Q: The target is a Bacillaceae protein containing an RNA polymerase sigma-70 region 4 domain: MDDRTITSDDAIFFMDMVNSAKSPNHVPRFYQVKPYYKILDDPNSNEFQRFIKVYNAGIHILKEREQMILDDLYGINKPRITHKKASIPHNITQERVRQICYKAELKIVTYLLRQFKGILK

The starting binder is a nanobody, numbered sequentially along its chain: QVQLQESGGGLVQAGGSLRLSCAASRSTGILIAMNWYRQPPGMQRELVATINRFGIENYADSVKGRFTISRDRARNTVYLQMNSLKPEDTGVYYCNAIFFDAPERTLTIYWGQGTQVTVSS

Computed backbone of the complex, before any changes:
């Protein structure tokens, strides 16, 4: 599989990993921890590479602070850090980091749905 | 396969200007966006500017007001006009393009080889 090519299944994988309500596989229930935490702990895994491949296709739609925060939380070219640690350089609360992360991930999910319109129900 | 060719880099004094070009080979896919990234020495790659298929532009905060992205649809080429250059703008500048292949229903990211920009003080 071309590591630069993103299919609708790859887009769904990303949506599932960020626990998006817009995913076709979404099951209405409580998730308090996003599924991607397991793959973020193994950056050499195929799942991590798949997740980051999709992220890289969508990063251009994000504002600079959103990009910096997600890069830190996902561990792009560096060890990932916690929401608390990510909040310090931006002089914001840990909760504000969570809000920014949620909004940025939703932007990427919405962008993916738009590109794959008619494939993703 | 889309091929991207960057040009226009070089050595310039602080306060000067450069114009980067990125020409994309013809493709049967739909061009979604073209982006400029840069990688400063010893640092990770960062998004500088983007232009989407509708002509909507977005910029990193560090370059707003100094850099302008534009597109020549007839030549399938994107430009980055860089004015008021600073030593901090030094780095390898990469063009990328995101295409949607409607028959295959996939997104593919293509990267150029990069062009060096060096701004002396």
């Amino acid at each position: 599989m071309d590591d630069r090519t993103i299919t609708s299944d790859d887009a769904i994988f990303f949506m599932d990993m960020v626990n998006s309500a817009k995913s076709p596989n979404h099951v209405p229930r409580f998730y308090q921890v996003k599924p991607y935490y397991k793959i973020l702990d193994d950056p050499n895994s195929n799942e991590f590479q798949r997740f980051i491949k999709v992220y890289n296709a969508g990063i251009h739609i994000l504002k600079e602070r959103e990009q910096m925060i997600l890069d830190d939380l996902y561990g792009i070219n560096k060890p990932r850090i916690t929401h608390k640690k990510a909040s310090i350089p931006h002089n914001i609360t840990q909760e504000r980091v969570r809000q920014i992360c949620y909004k940025a991930e939703l932007k990427i999910v919405t962008y993916l749905l738009r590109q794959f319109k008619g494939i993703l129900k | 396969q889309v091929q991207l060719q960057e040009s226009g880099g070089g050595l310039v004094q602080a306060g000067g200007s450069l114009r980067l070009s990125c020409a994309a080979s013809r493709s049967t896919g739909i061009l979604i966006a073209m982006n400029w990234y840069r990688q400063p020495p010893g640092m990770q790659r960062e998004l500088v500017a983007t232009i989407n298929r509708f002509g909507i532009e977005n910029y990193a905060d560090s370059v707003k007001g100094r850099f302008t992205i534009s597109r020549d649809r007839a030549r399938n080429t994107v430009y980055l006009q860089m004015n008021s250059l600073k030593p901090e703008d030094t780095g390898v500048y990469y063009c990328n393009a995101i295409f949607f292949d409607a028959p295959e229903r996939t997104l593919t990211i293509y990267w150029g080889q990069g062009t060096q920009v060096t701004v002396s003080s």

Where do they meet?

A: The binder's CDR3 runs alongside the target's N-terminal loop, with backbone hydrogen bonds from Leu107 to target Ile6 and from Ile109 to target Arg4. It also reaches target Ala57, Gln115, Phe116 and Ile119. CDR1 and the framework gather around target His60, with further contacts at Glu64, Gln67 and Tyr111. Every structure and effect on binding here is computed, not measured.

Q: Could A33L, in CDR1, weaken the interaction?

A: Yes, it likely weakens it greatly. The binder's Ala33 rests against target His60, and with leucine the nanobody has no reliable placement. There may be room for only a small side chain here. The starting design remains the current lead.

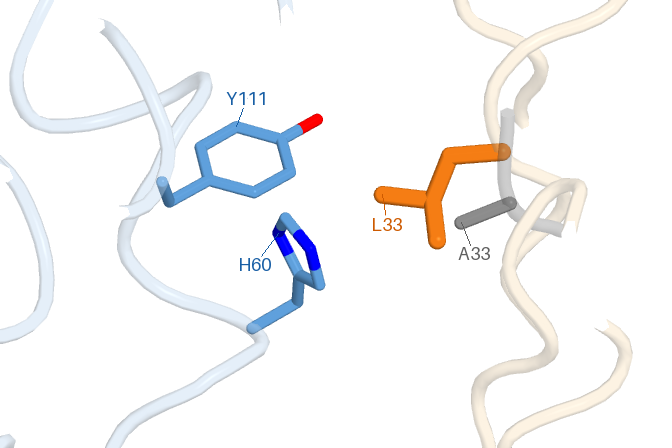
A33L near target His60 and Tyr111, with the old side chain gray, the new one orange and target residues blue. Only one of the repeated predictions is pictured each time, with dashes for its possible hydrogen bonds; the text goes by what most predictions agree on, which may be fewer bonds.

Q: Does R105S+L107Q+I109W, all in CDR3, enhance affinity over the current lead?

A: No, predicted affinity falls sharply. Arg105 lies against target Ile119, Leu107 against Gln115 and Phe116, and Ile109 against Ala57. The variant's position is uncertain. Making one hydrophobic contact polar and another much bulkier could disrupt the loop's fit, but no single swap can be blamed.

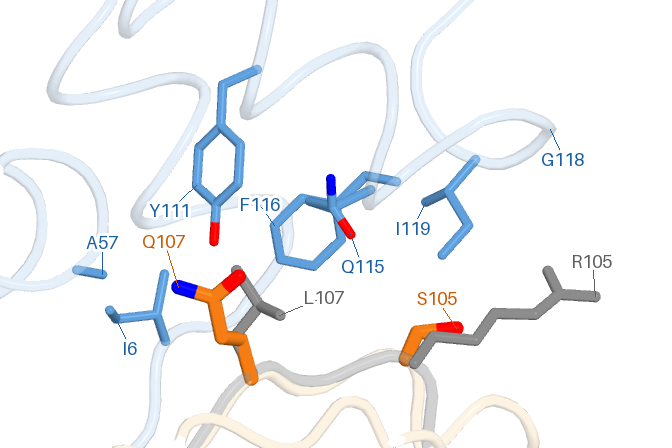
L107Q and R105S, laid onto the earlier pose, near target Ile6, Gln115, Phe116 and Ile119.

Q: Does R105I do anything to binding?

A: Yes, it is predicted to weaken it. Isoleucine might seem a natural partner for target Ile119, which Arg105 touches, yet no dependable arrangement emerges. A hydrophobic neighbor is apparently not enough reason to put a branched hydrocarbon here.

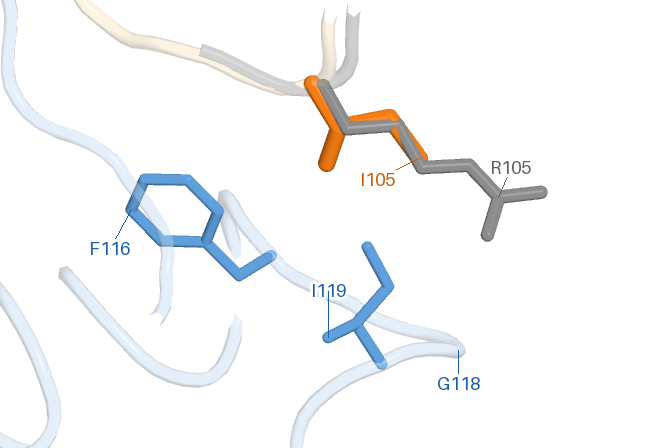
R105I beside target Phe116, Gly118 and Ile119.

Q: Could R105N weaken the interaction?

A: Unlikely; it should strengthen it greatly. Asn105 trades the Ile119 contact for one with target Lys117 and hydrogen bonds to that residue's backbone. A short amide seems suited to this exposed stretch of main chain, to which isoleucine's side chain cannot hydrogen bond. This design becomes the current lead.

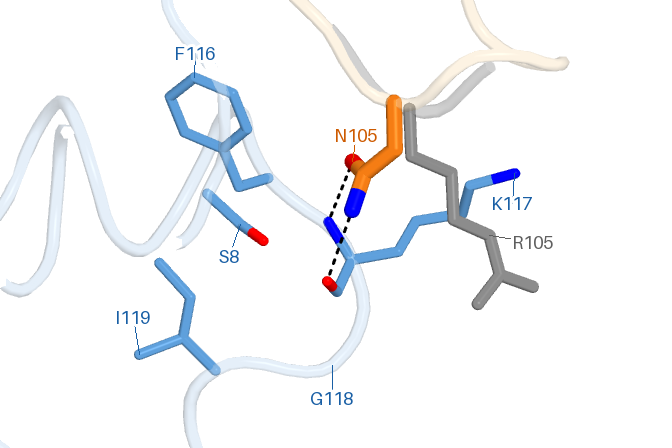
R105N beside target Phe116, Lys117 and Ile119.

Q: Does T106V, next door, enhance affinity?

A: No, predicted affinity is diminished. Valine keeps threonine's contacts with target Thr5 and Thr7 and adds Ile6. However, the binder's Asn105 shifts toward Ile119 and loses its hydrogen bond to Lys117, while Phe100 leaves target Gln115. Those losses may outweigh the local gain, and Thr106 stays.

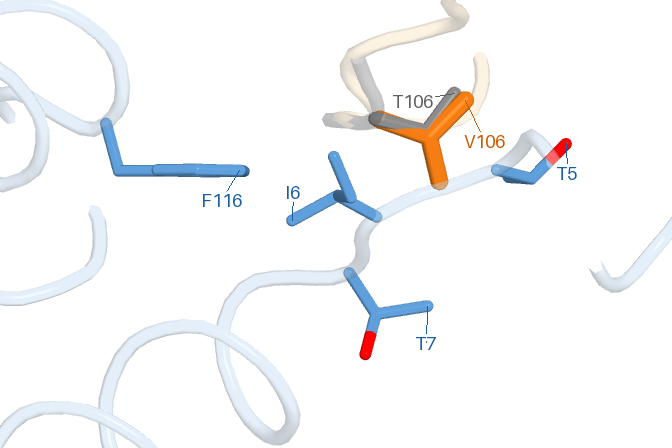
T106V alongside target Thr5, Ile6 and Thr7.

Q: What does N35R+A102Q+Y110D do to binding?

A: It is predicted to weaken it severely. In the current lead, CDR1's Asn35 grazes target His60, while in CDR3 the backbone of Ala102 hydrogen bonds to target Lys117 and Tyr110 leans on target Arg4. The variant cannot be placed with confidence. A long arginine might crowd His60, though the effects of the swaps cannot be separated.

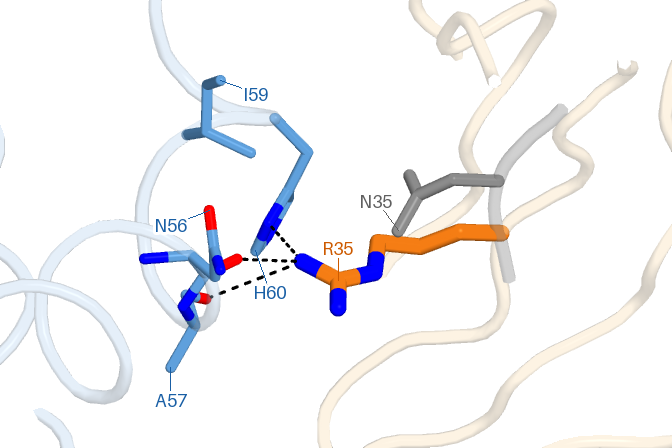
N35R near target Asn56, Ala57, Ile59 and His60.

Q: Could I32L+M34T, in CDR1, weaken the interaction?

A: Unlikely; it should strengthen it. Ile32 touches target Tyr111, whereas Leu32 lies against Gln115. Neither methionine nor threonine at 34 makes a lasting target contact, so any effect there is presumably indirect. The contacts do not reveal which swap helps, and both enter the current lead.

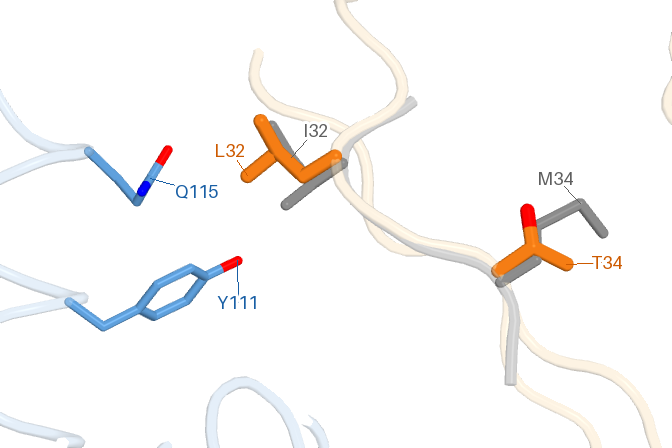
I32L and M34T with target Tyr111 and Gln115.

Q: Does T50W+L107V show enhanced affinity?

A: No, it is predicted to be much diminished. CDR2's Thr50 only brushes target His60, while Leu107 pairs with the Ile6 backbone and nestles against Phe116. The variant has no trustworthy pose. Tryptophan could be too large beside His60, or valine too short to reach Phe116, or both.

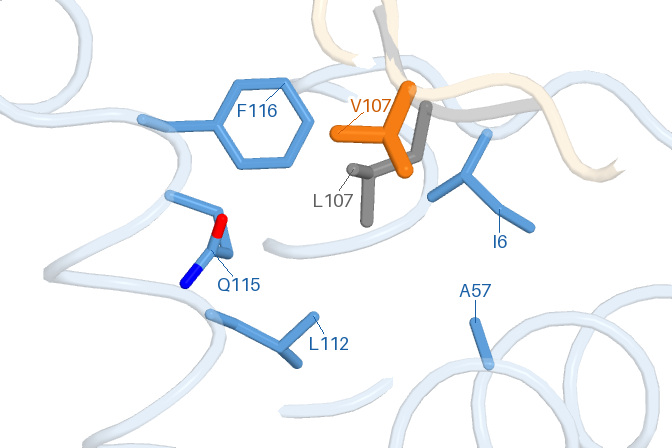
L107V among target Ile6, Ala57, Leu112, Gln115 and Phe116.

Q: Does F100K+P103R+T106V, in CDR3, do anything to binding?

A: Yes, it is predicted to strengthen it. Phe100 lies against target Gln115 and Phe116, whereas Lys100 hydrogen bonds to the Gln115 backbone. Position 103 has no consistent target contact before or after, and Val106 again adds Ile6. Elsewhere, the binder's Arg45 meets target Ile76, Leu107 meets Gln115, and Trp111 meets Asn56.

Since T106V alone was unfavorable, its effect may depend on its neighbors, or the other swaps may offset it. All three pass into the current lead.

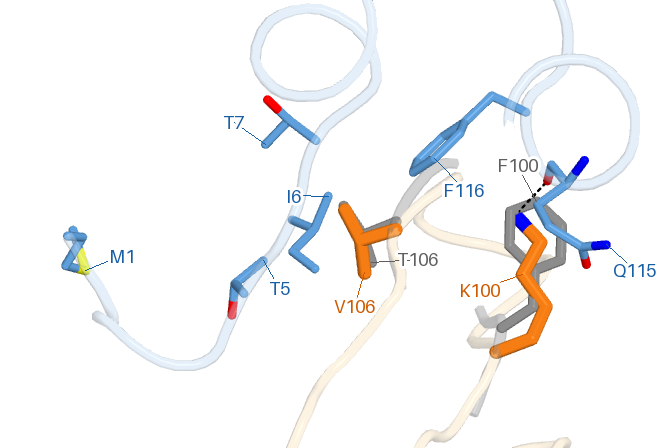
T106V and F100K near target Thr5, Ile6, Thr7, Gln115 and Phe116.

Q: Could L32S+A33D+Y110W weaken the interaction?

A: Yes, it likely weakens it greatly. The binder's Leu32 now just skims target Tyr111 and Gln115, Ala33 sits against His60, and Tyr110 against Arg4. With the swaps, no convincing complex appears. Forcing a charged aspartate against His60 is a plausible cause, in keeping with A33L, but the other swaps may contribute.

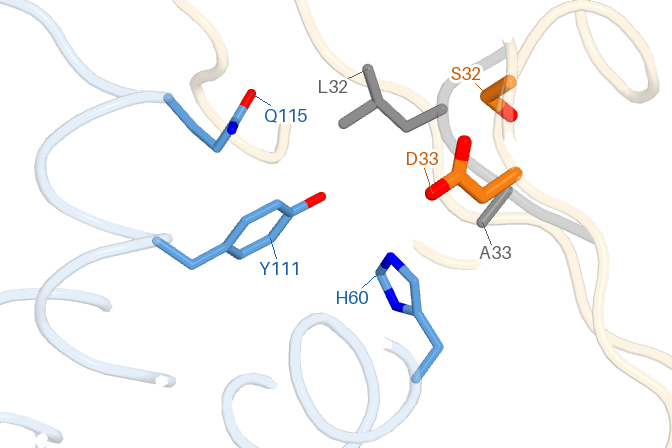
A33D and L32S, laid onto the earlier pose, near target His60, Tyr111 and Gln115.

Q: Does V106K enhance affinity over the current lead?

A: No, the modelled affinity drops steeply. Val106 spans target Thr5, Ile6 and Thr7, while lysine keeps only Thr5. Valine and threonine both branch close to the backbone, which favors an extended chain, and that compact shape probably suits this stretch better than a long, flexible, charged one.

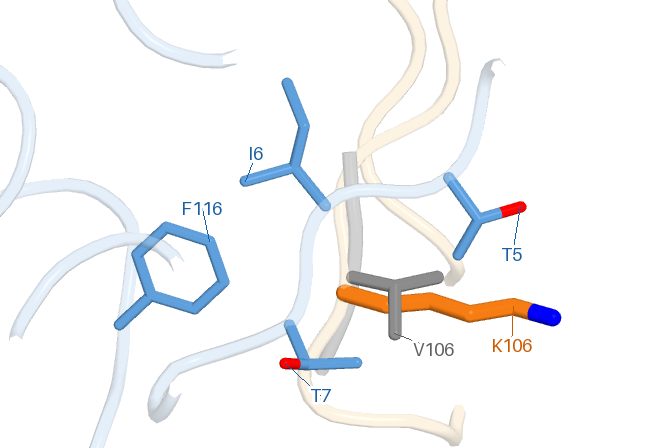
V106K alongside target Thr5, Ile6 and Thr7.

Q: Does N96H+I109F+Y110R, in CDR3, change binding at all?

A: Yes, it is expected to weaken it substantially. Position 96 stays in faint contact with target Asn56. Phe109 keeps the backbone bond to Arg4 and still touches Ile6, but exchanges Asn56 and Ala57 for Arg4 and Lys53. Arg110 brings a positive charge close to target Arg4.

The binder's Ile98 gains His60, but Arg45 loses both its salt bridge with target Asp71 and its Ile76 contact, and Thr108 leaves Arg4. Charge repulsion and a poorly fitting ring are both possible causes.

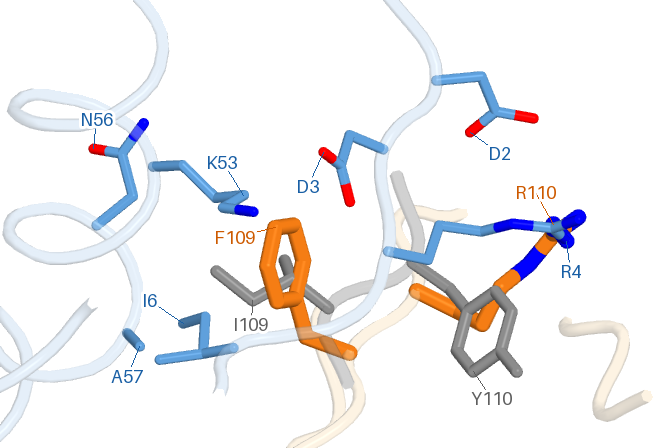
I109F and Y110R near target Arg4, Ile6, Lys53, Asn56 and Ala57.

Q: Could Y110N weaken the interaction?

A: Unlikely; it should strengthen it. Tyr110 presses against target Arg4, while asparagine hardly reaches it. The binder's Thr108 also loses its Arg4 contact, and Lys100 settles against target Gln115. These changes do not clearly explain the gain, though a small neutral residue may let the loop sit more comfortably. This design becomes the current lead.

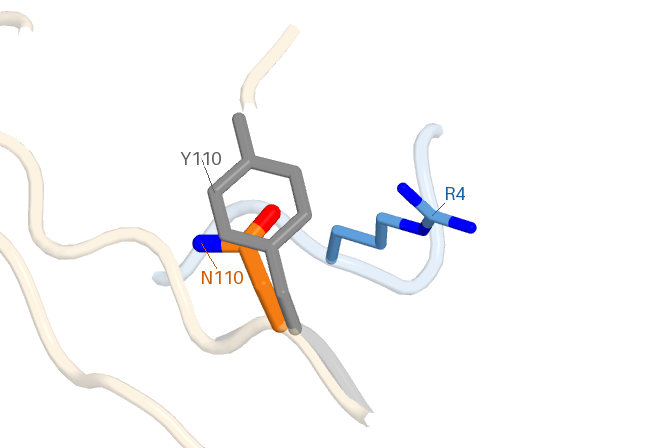
Y110N beside target Arg4.

Q: Does I109T show enhanced affinity?

A: No, predicted affinity is greatly diminished. Threonine preserves the backbone bond to target Arg4 but loses isoleucine's side-chain contacts with Arg4, Asn56 and Ala57. In the framework, Gln39 loses its hydrogen bond to target Asn77, and Gln44 withdraws from Asp71 and Ile76. Backbone pairing alone seems insufficient, and isoleucine's hydrophobic bulk may help seat the whole nanobody.

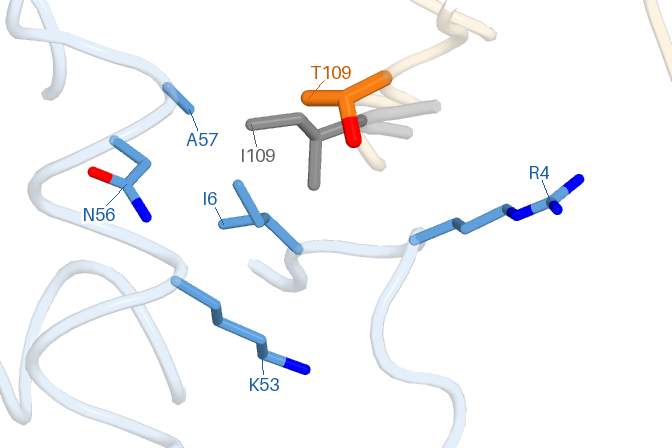
I109T among target Arg4, Ile6, Asn56 and Ala57.

Q: Does T50M, in CDR2, do anything to binding?

A: Yes, it is predicted to weaken it greatly. Where threonine grazes target His60, methionine lies against both Ile59 and His60. The binder's Asn52 also reaches His60, Asn58 bonds to the target's Leu62 backbone, and Arg45's backbone bonds to Asn77.

However, Asn35 loses His60, Gln39 loses Asn77, and Gln44 loses Asp71. The longer side chain may push the nanobody into a less favorable position despite the new contacts.

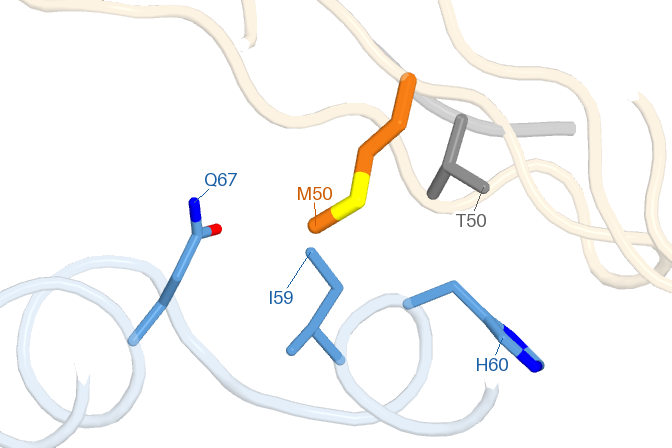
T50M near target Ile59, His60 and Gln67.

Q: Could K100F, restoring the original residue, weaken the interaction?

A: Yes, it likely weakens it. Phenylalanine touches target Gln115 and Phe116 but gives up lysine's hydrogen bond to the Gln115 backbone. The binder's Asn105 gains contact with Lys117, while Gln44 loses Asp71 and Ile76. This reversal isolates Lys100 as helpful in the current lead, probably because its amine can bond to a backbone carbonyl at the end of the target's helix.

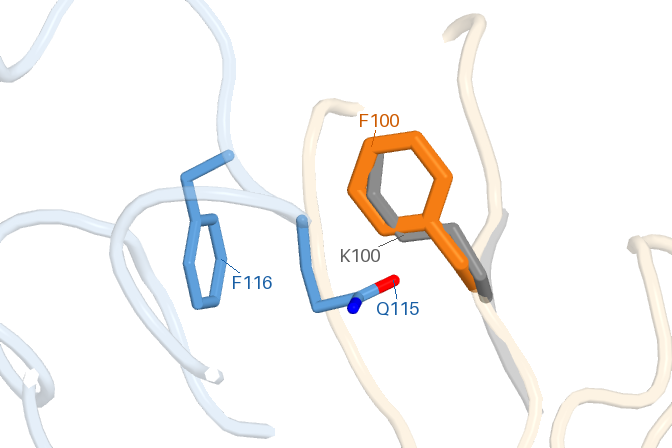
K100F beside target Gln115 and Phe116.

Q: Which design is best overall?

A: The one carrying I32L+M34T+F100K+P103R+R105N+T106V+Y110N. It is predicted to bind far better than the start, with a confidently modelled interface.

Its sequence is: QVQLQESGGGLVQAGGSLRLSCAASRSTGILLATNWYRQPPGMQRELVATINRFGIENYADSVKGRFTISRDRARNTVYLQMNSLKPEDTGVYYCNAIFKDARENVLTINWGQGTQVTVSS

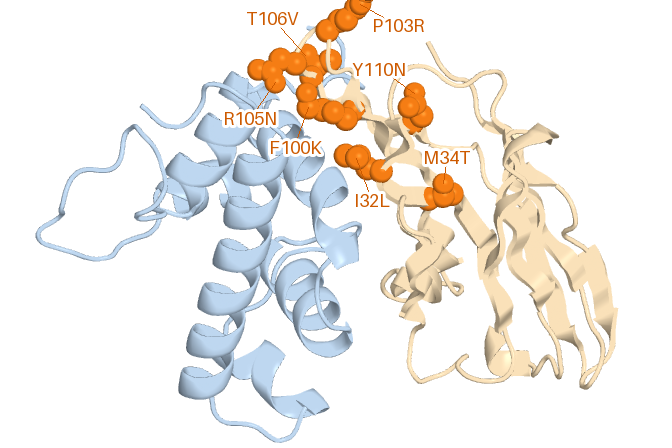
The whole final complex, with the target pale blue, the binder pale orange and side chains that differ from the start as orange spheres.

Q: What does this target want from a binder?

A: The predictions favor a CDR3 that pairs with the backbone of target Arg4 and Ile6, supported by hydrophobic side chains: Leu107 against Phe116, and Ile109 against Asn56 and Ala57. Position 106 suits a compact, branched residue, although valine alone does not improve on threonine. The target backbone at Gln115 and Lys117 favors hydrogen-bonding partners, supplied by Lys100 and Asn105, and small, neutral asparagine is preferred to tyrosine at 110.

Around target His60, the predictions favor keeping the binder's small Ala33, Asn35 and Thr50. The framework extends the interface, with Arg45 forming a salt bridge to target Asp71, Gln44 meeting Asp72 and Ile76, and Gln39 bonding to Asn77, though these positions are not varied.

They argue against added bulk beside His60, hydrophobic replacements at 100 or 105, lysine at 106 and threonine at 109. A positive charge beside target Arg4 also looks risky, although that evidence comes only from combined swaps.